Minibinder design against a PadR family transcriptional regulator from Chloroflexota

Target sequence: MKTQTVTEQIENLSQELRRGVLPLAVLSMLGANKYGYALINDLEECGIKIDQGTLYPMLRRLEDKGLLQSSWVLEGARPRRYYQTSEEGREVLALLSTEFRSLNQLIENLLAEKPAK

Starting binder: SRLDERIDRAADRAAEYLTRYFSPEDIQMYIEMSLDTLEAKMPKDSLIFKILYRFLTHILKPVIKKAAAQ

Structure prediction before any mutation:
């Protein structure tokens, strides 16, 4: 019971932590043109589990904000929607990367503080 | 084929219904998700795959054209 709970808690908290950087990861990975399910697979390979119900609405929101662009490409008879980070999205990615590095340093400083003996 | 024509007519009716109640952008997103999942997880040589793939693709094409016109 305790061992399973701790293991489940670590897996859950780790995924929450990884999902907190999701916009940064998405803007970075869409430097190359990709469709949504390919992006899900790529995120999972990097250790971020996300389902379609979360990712596709996020892609739409990022596109609505002008940070992504998309186009429909015919692959045989079927259209497929590809996404790519826009020029504005690349500028935002650079700023978010700076913010992430600052946050990482803050966390590193907190973790370096010695616990009470 | 006769089955293909029935699928296409059903898709036309579904597209007409969906565009009455849902935004073109929402319709596109849900069909995009469905087609991507179908291709990833269902045997492509199955009859069910072929029916759904044609049905969803036939809905999607006019919805894309309608959104682009607006």
């Amino acid at each position: 019971m305790k061992t399973q709970t701790v293991t489940e808690q670590i897996e859950n908290l780790s995924q929450e932590l990884r999902r907190g950087v999701l916009p940064l990861a998405v803007l970075s990975m869409l430097g190359a043109n990709k469709y949504g399910y390919a992006l899900i697979n790529d995120l999972e390979e990097c250790g971020i589990k996300i389902d379609q119900g979360t990712l596709y609405p996020m892609l739409r929101r990022l596109e609505d904000k002008g940070l992504l662009q998309s186009s429909w490409v015919l692959e045989g008879a079927r259209p497929r929607r590809y996404y790519q980070t826009s020029e504005e999205g690349r500028e935002v990615l650079a700023l978010l990367s700076t913010e992430f590095r600052s946050l990482n340093q803050l966390i590193e400083n907190l973790l370096a503080e010695k616990p009470a003996k | 084929s006769r089955l293909d024509e029935r699928i296409d007519r059903a898709a036309d009716r579904a597209a007409e219904y969906l565009t009455r109640y849902f935004s073109p952008e929402d319709i596109q997103m849900y069909i995009e998700m469905s087609l991507d999942t179908l291709e990833a997880k269902m045997p492509k040589d199955s009859l069910i795959f072929k029916i759904l793939y044609r049905f969803l693709t036939h809905i999607l094409k006019p919805v894309i054209k309608k959104a682009a016109a607006q």

All structures and binding effects described here are computed predictions, not experimental measurements.

1. Lys41Arg + Leu60Glu seems, in the model, to hurt binding relative to the reference (the best design so far, here the starting binder). Position 41, on binder helix 2, only grazes target Tyr37 with either side chain. Leu60, on helix 3, rests against target Trp72 and Pro79, whereas glutamate hardly reaches Trp72. A carboxylate is probably a poor match for these nonpolar rings. The reference stays.

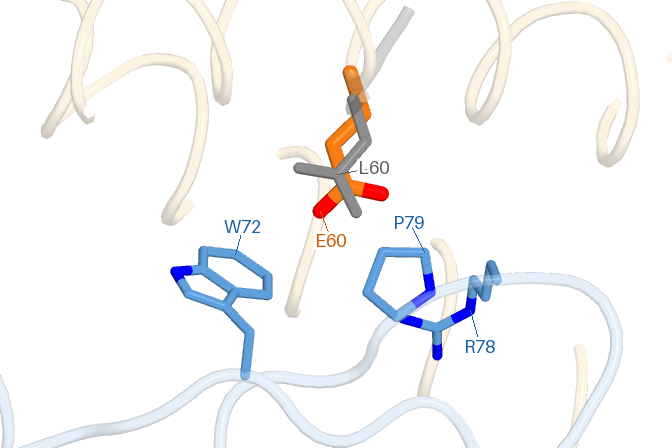
Leu60Glu beside target Trp72, Arg78 and Pro79, with the old side chain in gray, the new one in orange and target residues in blue. Throughout, dashed lines are the polar contacts of just the one model drawn; the text counts only contacts that most of the models share.

2. If Glu25Tyr + Asp36Gly is built into the binder, the target is predicted to find it a far looser partner. The mutant has no reliable placement and is dropped. Both positions lie on helix 2. Glu25 only brushes target Arg60, but Asp36 forms salt bridges with target Arg78 and Arg80, hydrogen-bonds to Tyr56 and lies against Tyr35 and Tyr37. Glycine has no side chain for this work, making it the likelier cause.

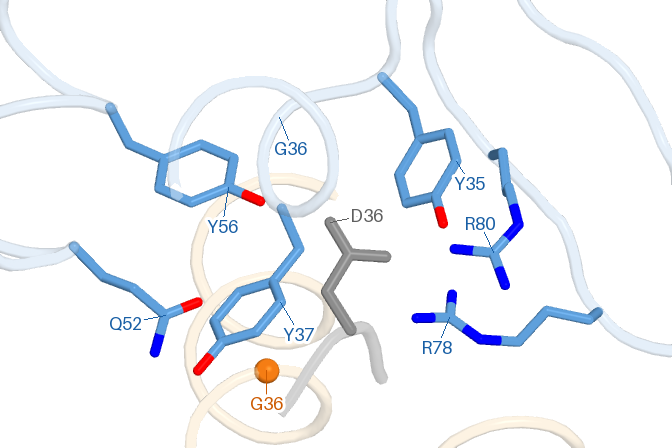
Asp36Gly among target Tyr35, Tyr37, Tyr56, Arg78 and Arg80.

3. Compared with the reference, the binder carrying Glu25Arg + Lys61Leu shows a predicted gain in affinity. Arg25 forms a salt bridge with target Asp64, lies along target Arg60 and hydrogen-bonds to its backbone, which plausibly outweighs bringing like charges together. On helix 3, Leu61 gives up the lysine's contact with target Pro79 and its hydrogen bond to the Ala77 backbone. The contacts point to Arg25, though neither replacement is tested alone. Both enter the reference.

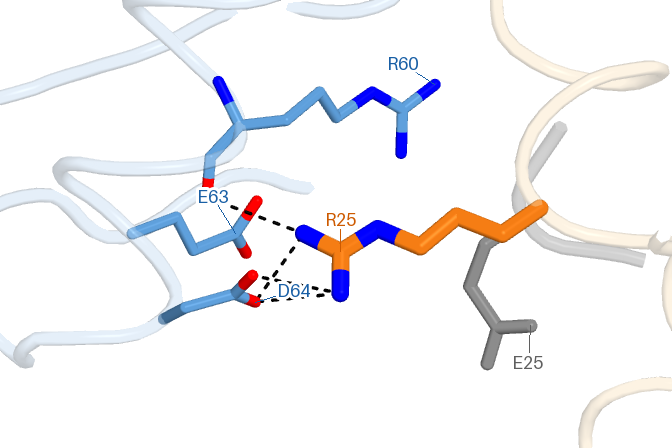
Glu25Arg with target Arg60, Glu63 and Asp64.

4. Carrying Glu39Arg + Leu60Asn, the binder is expected to bind far worse than the reference, and the model cannot place it with confidence. Glu39, on helix 2, pairs with target Arg78 and touches Arg80, so an arginine here would face its own charge. Asn60 puts a polar amide where leucine covers target Trp72 and Pro79. Either could be responsible, and neither is kept.

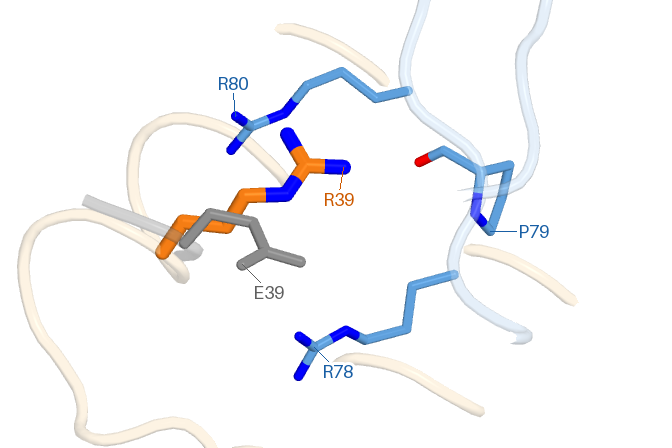
Glu39Arg laid onto the earlier design's pose, with target Arg78, Pro79 and Arg80.

5. Arg25Gln + Glu32Asp appears to weaken predicted binding. Gln25 still touches target Arg60 but loses the hydrogen bond to its backbone and the salt bridge to Asp64. Asp32, in the middle of helix 2, keeps the hydrogen bond to target Tyr83 but no longer lies against that ring or pairs with Arg60. Lost charge at 25 and shorter reach at 32 may both contribute. The reference is unchanged.

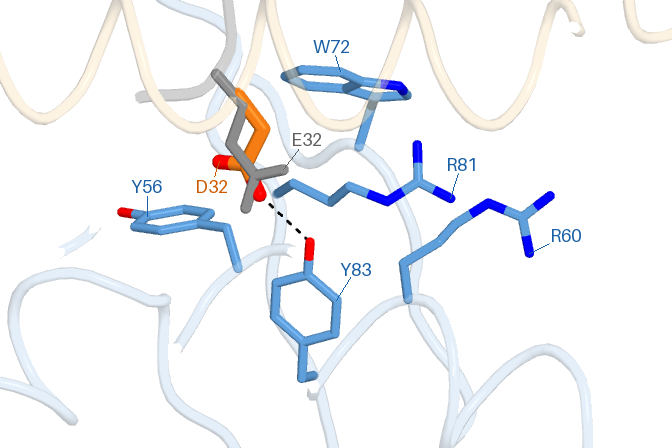
Glu32Asp with target Tyr56, Arg60, Trp72, Arg81 and Tyr83.

6. With Lys44Pro + Thr57Ser, the target is predicted to find the binder a tighter partner. Lys44, in the loop between helices 2 and 3, only skims target Arg78, and proline makes no lasting contact. On helix 3, Ser57 trades threonine's packing against target Pro79 for a light touch on Ala77, Arg78 and Pro79. Meanwhile binder Leu35 gains packing and a backbone hydrogen bond with target Arg78, although some hydrogen bonds elsewhere disappear. Proline may stiffen the loop, and serine may leave the target more room to settle. Both are carried forward.

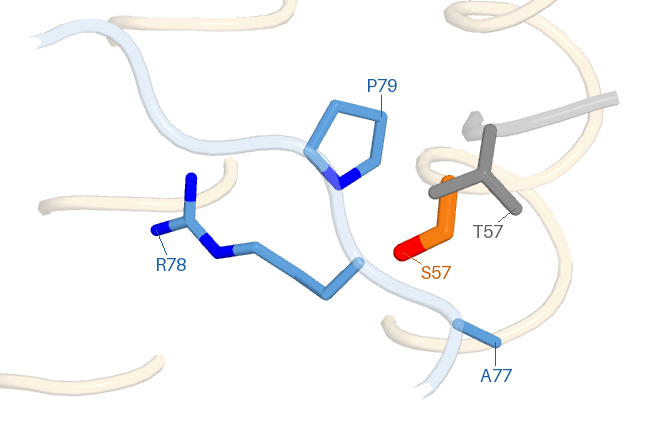
Thr57Ser next to target Ala77, Arg78 and Pro79.

7. Against this new reference, Ala40Leu + Ser57Thr shows a large loss of computed affinity. Leu40, on helix 2, contacts target Tyr37 just as alanine does. Thr57 again presses on target Pro79, while binder Leu35 loses its hold on target Arg78 and Asp36 loses its salt bridge to it. This fits the idea that serine leaves useful room, but the bulkier Leu40 could also be at fault. The mutant is set aside.

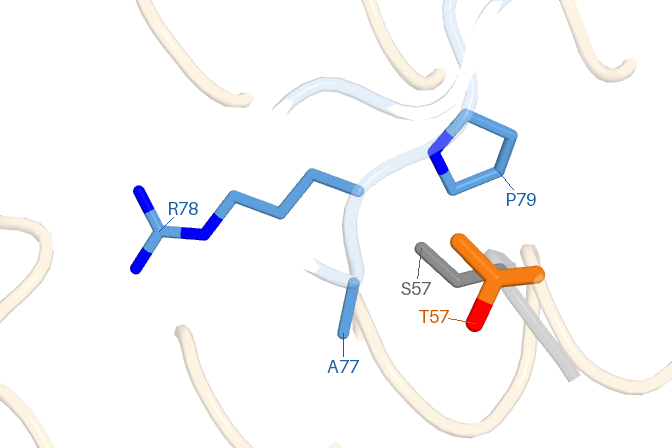
Ser57Thr next to target Ala77, Arg78 and Pro79.

8. Carrying Asp36Asn + Ile51Val, the binder is predicted to bind far worse than the reference, with no dependable docked structure. Ile51, on helix 3, has no regular contact with the target. Asparagine is close to aspartate in size and can still form hydrogen bonds, but it lacks the charge that pairs with target Arg78 and Arg80. That loss is the likely explanation, and the reference stands.

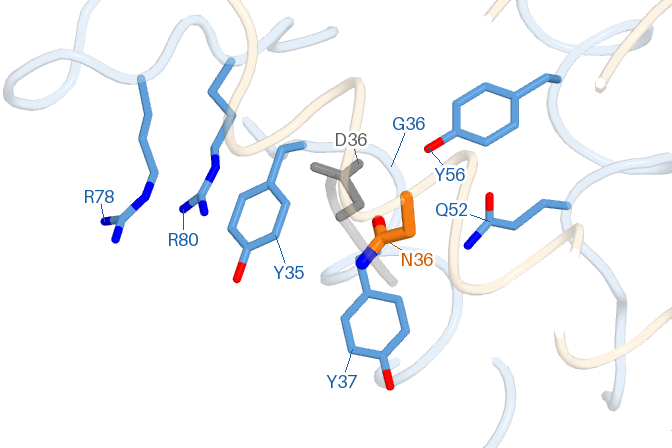
Asp36Asn among target Tyr35, Tyr37, Tyr56, Arg78 and Arg80.

9. Asp36Asn + Tyr53His seems to hurt modelled binding severely, and no trustworthy complex emerges. Tyr53, on helix 3, lies against target Arg78, so both replacements alter partners of the same arginine. Histidine offers a smaller ring, but its effect cannot be separated from the missing charge at 36. Neither is retained.

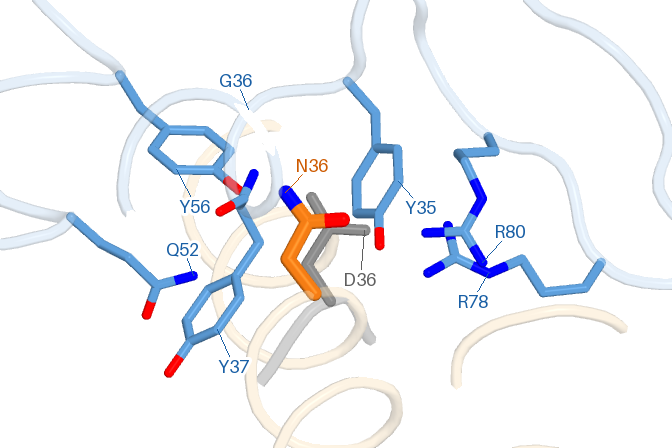
Asp36Asn laid onto the earlier design's pose, near target Tyr56, Arg78 and Arg80.

10. If Ala11Gly + Asp36Asn is introduced, the target is expected to find the binder a much looser partner. The binding position is again unresolved. Ala11 sits on helix 1 without steady target contact. Glycine could loosen that helix, but the neutralized position 36 is what this mutant shares with the previous two. It is discarded.

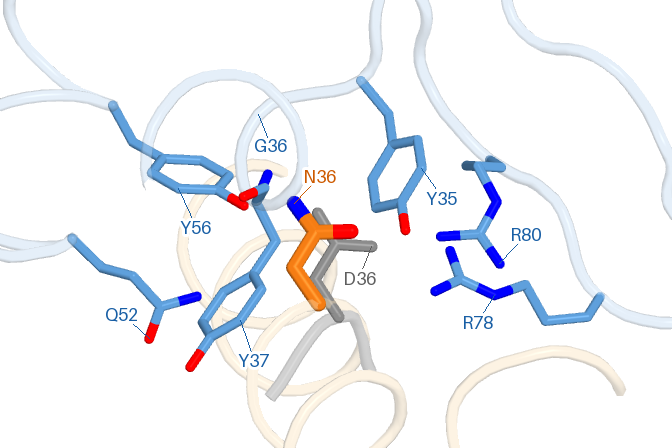
Asp36Asn overlaid on the earlier design's pose, with target Tyr35, Tyr37, Arg78 and Arg80.

11. Relative to the reference, Asp36Asn + Asp45Ser shows a steep predicted drop in affinity and is not adopted. The model finds no convincing arrangement. Both replacements remove a negative charge, but Asp45 lies in a binder loop and does not engage the target. The charge that pairs directly with target Arg78 and Arg80 probably matters more.

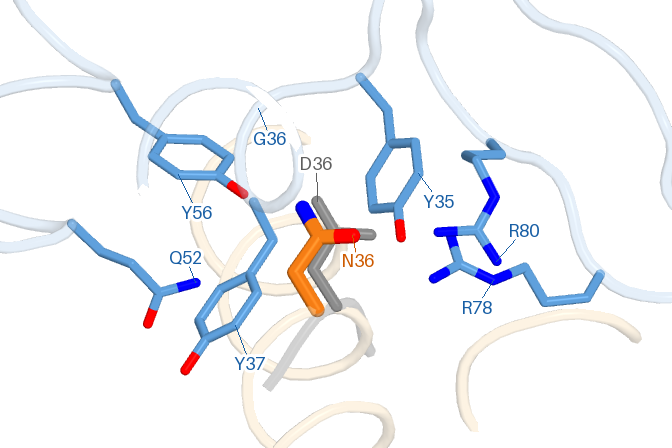
Asp36Asn placed on the earlier design's pose, with target Tyr37, Tyr56, Arg78 and Arg80.

12. Carrying Pro24Ala + Asp36Asn, the binder is computed to bind far worse and again lacks a reliable placement, so the reference stays. Pro24, early in helix 2, makes no sustained target contact. Asn36 has now given the same outcome alongside five different replacements, which strongly suggests that an amide cannot stand in for this carboxylate.

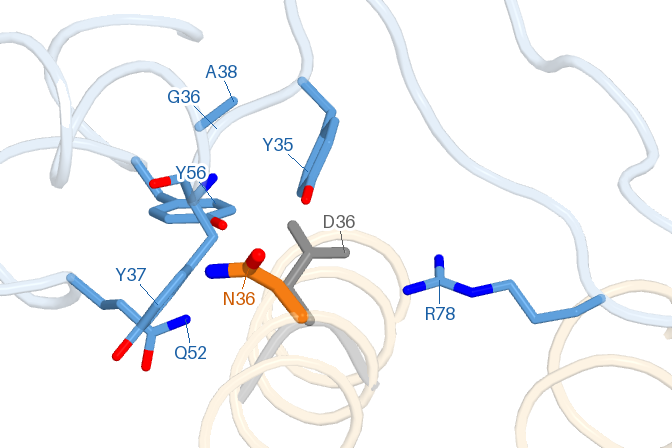
Asp36Asn superimposed on the earlier design's pose, with target Tyr35, Tyr37, Tyr56 and Arg78.

13. Leu60Lys + Ile64Lys appears very harmful to predicted binding. The original helix 3 side chains together cover target Trp72 and Pro79. Lys60 makes no steady contact, and Lys64 has only a backbone-to-backbone hydrogen bond with Trp72. The binder shifts, losing its Asp26 salt bridge to target Arg60 and its Leu35 contacts with target Arg78. Charged side chains seem unable to replace this hydrophobic cover, and the pair is rejected.

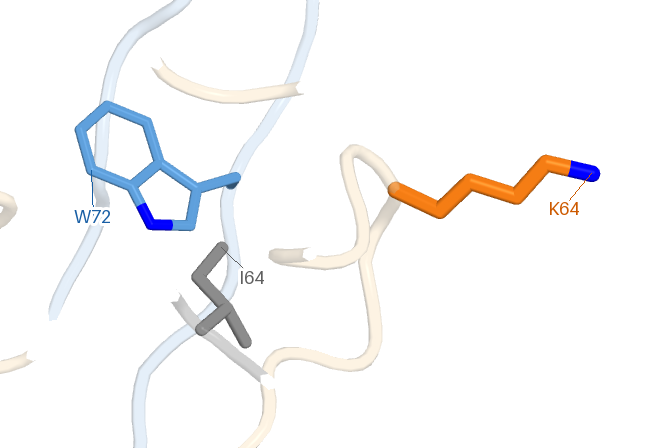
Ile64Lys beside target Trp72, with the old binder laid onto the new pose.

14. With Lys41Met + Ser57Gly, the target is predicted to find the binder a far looser partner. Met41 loses lysine's marginal contact with target Tyr37, and Gly57 retains only a faint one with target Pro79. These small changes do not explain so large an effect. Glycine may destabilize helix 3, and extra room at 57 is evidently no guarantee of a gain. Neither replacement is kept.

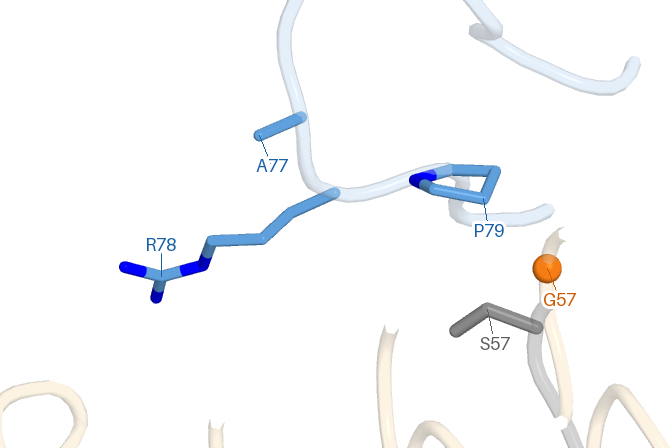
Ser57Gly next to target Ala77, Arg78 and Pro79.

15. Compared with the reference, Gln28Ile + Leu60Tyr shows a large predicted loss of affinity. Ile28, on helix 2, rests on target Trp72 as glutamine does. Tyr60 touches target Trp72 and Arg78 and hydrogen-bonds to the Pro79 backbone. However, binder Glu32 loses its packing against target Trp72 and Arg81 and its hydrogen bond to Tyr83. The new side chains may crowd this region, gaining local contacts at the expense of more valuable ones. The reference remains.

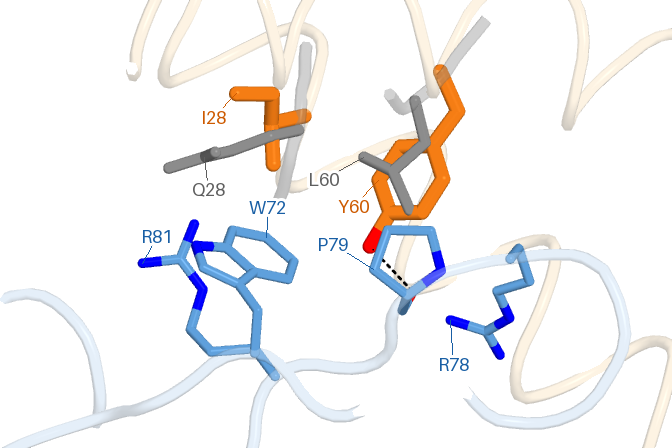
Leu60Tyr and Gln28Ile with target Trp72, Arg78, Pro79 and Arg81.

16. Carrying Tyr53Leu + Leu61Tyr, the binder is expected to bind worse than the reference. Leu53 still contacts target Arg78. Leu61 touches target Pro79 in the current reference, and tyrosine extends that contact to Leu74. Hydrogen bonds appear elsewhere, but binder Leu35 loses its contacts with target Arg78. An aromatic ring at 53 may hold that arginine better than leucine does, though Tyr61 could also be responsible. The mutant is dropped.

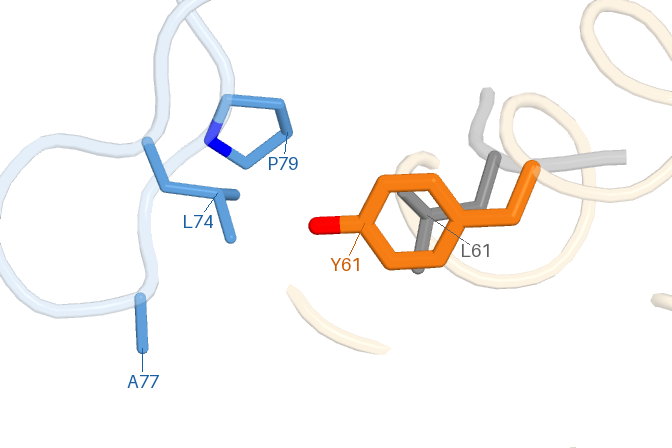
Leu61Tyr with target Leu74, Ala77 and Pro79.

17. Asp36Met + Ile64Tyr seems to damage modelled binding badly, leaving no credible docked position. Methionine cannot form aspartate's salt bridges with target Arg78 and Arg80, consistent with the other uncharged replacements at 36. Tyr64 adds bulk where isoleucine meets target Trp72 and Pro79, but its own effect cannot be read here. Neither is carried forward.

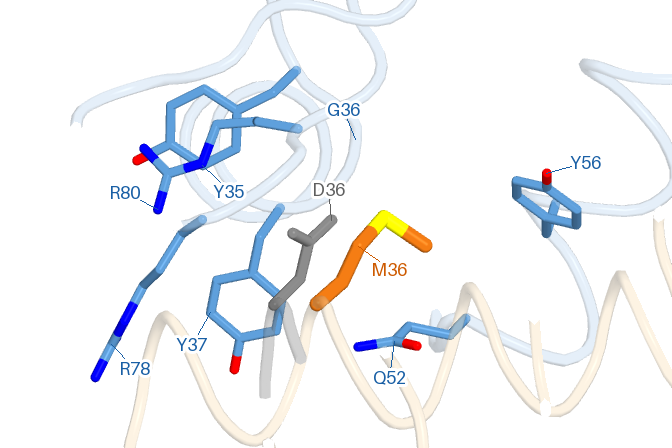
Asp36Met among target Tyr35, Tyr37, Tyr56, Arg78 and Arg80.

18. If Glu32Gln + Ser57Ala is engineered in, the target is predicted to find the binder a much looser partner. Gln32 stays against target Tyr56, Trp72 and Arg81 but loses Tyr83, hydrogen bond included. Ala57 packs against target Pro79 and, as with Thr57 in mutant 7, binder Leu35 and Asp36 lose interactions with target Arg78. Closer packing at 57 may unsettle that arginine, and the amide at 32 may add to the cost. The reference is retained.

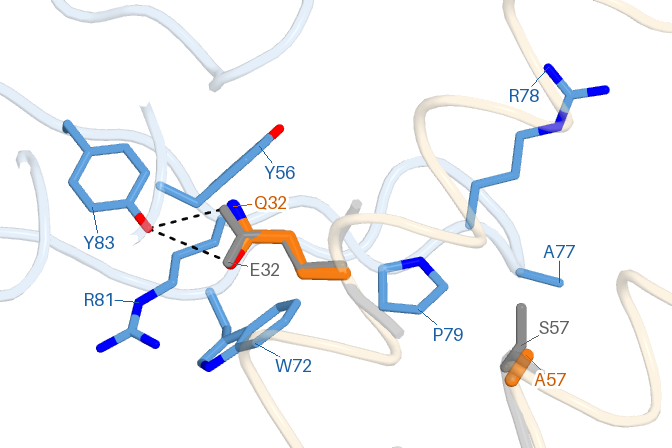
Glu32Gln and Ser57Ala with target Tyr56, Trp72, Arg78, Pro79, Arg81 and Tyr83.

19. Relative to the reference, Arg25Tyr + Glu32Arg shows a large loss of computed affinity, and its placement is uncertain. Tyrosine cannot form Arg25's salt bridge with target Asp64. Arg32 would put a longer, positive side chain beside target Arg81, where glutamate fits among Tyr56, Trp72 and Tyr83. Both are plausible causes, and neither is adopted.

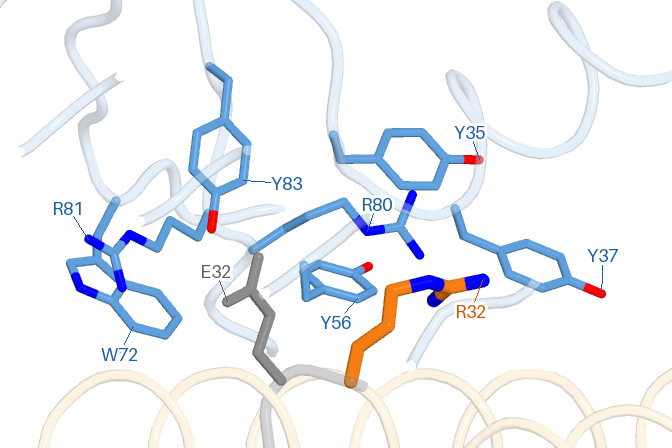
Glu32Arg with target Tyr56, Trp72, Arg80, Arg81 and Tyr83.

The best design overall is mutant 6, which differs from the start by Glu25Arg + Lys44Pro + Thr57Ser + Lys61Leu. It is predicted to bind far better than the starting binder, and its interface is modelled with confidence.

Final binder: SRLDERIDRAADRAAEYLTRYFSPRDIQMYIEMSLDTLEAKMPPDSLIFKILYRFLSHILLPVIKKAAAQ

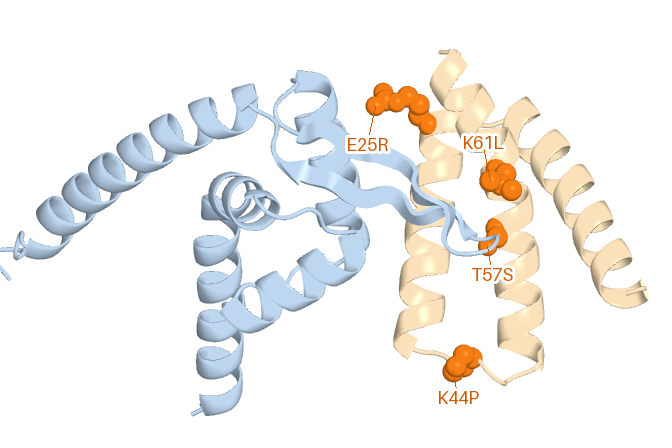
The whole final complex, with the target in pale blue, the binder in pale orange and side chains that differ from the start as orange spheres.

The predictions favor a binder whose helix 2 presents acidic side chains to the target's arginines. The strongest case is binder Asp36, facing target Arg78, Arg80 and Tyr56: every mutant lacking it loses a reliable placement. Binder Glu39 pairs with the same arginines, Asp26 pairs with target Arg60, and Glu32 appears to have the right length and charge to fit against target Trp72, Arg81 and Tyr83. Position 25 is the exception, where arginine can reach target Asp64. Binder Met29, Met33, Thr37 and Ala40, whose roles are little tested, complete this face against target Tyr56, Pro57, Gln52 and Tyr37.

On helix 3, the predictions favor aliphatic side chains, Leu60 and Ile64, over target Trp72 and Pro79, with Leu61 alongside. They also favor Ser57 together with loop Pro44, a combination in which binder Leu35 joins Tyr53 against target Arg78. Because replacements come in pairs, individual assignments remain inferences. On that basis, the changes to avoid are neutralizing or reversing the acids at 32, 36 and 39, shortening Glu32, placing polar or bulky residues at 60 and 64, and gaining new contacts at the cost of those with target Arg78 or Tyr83.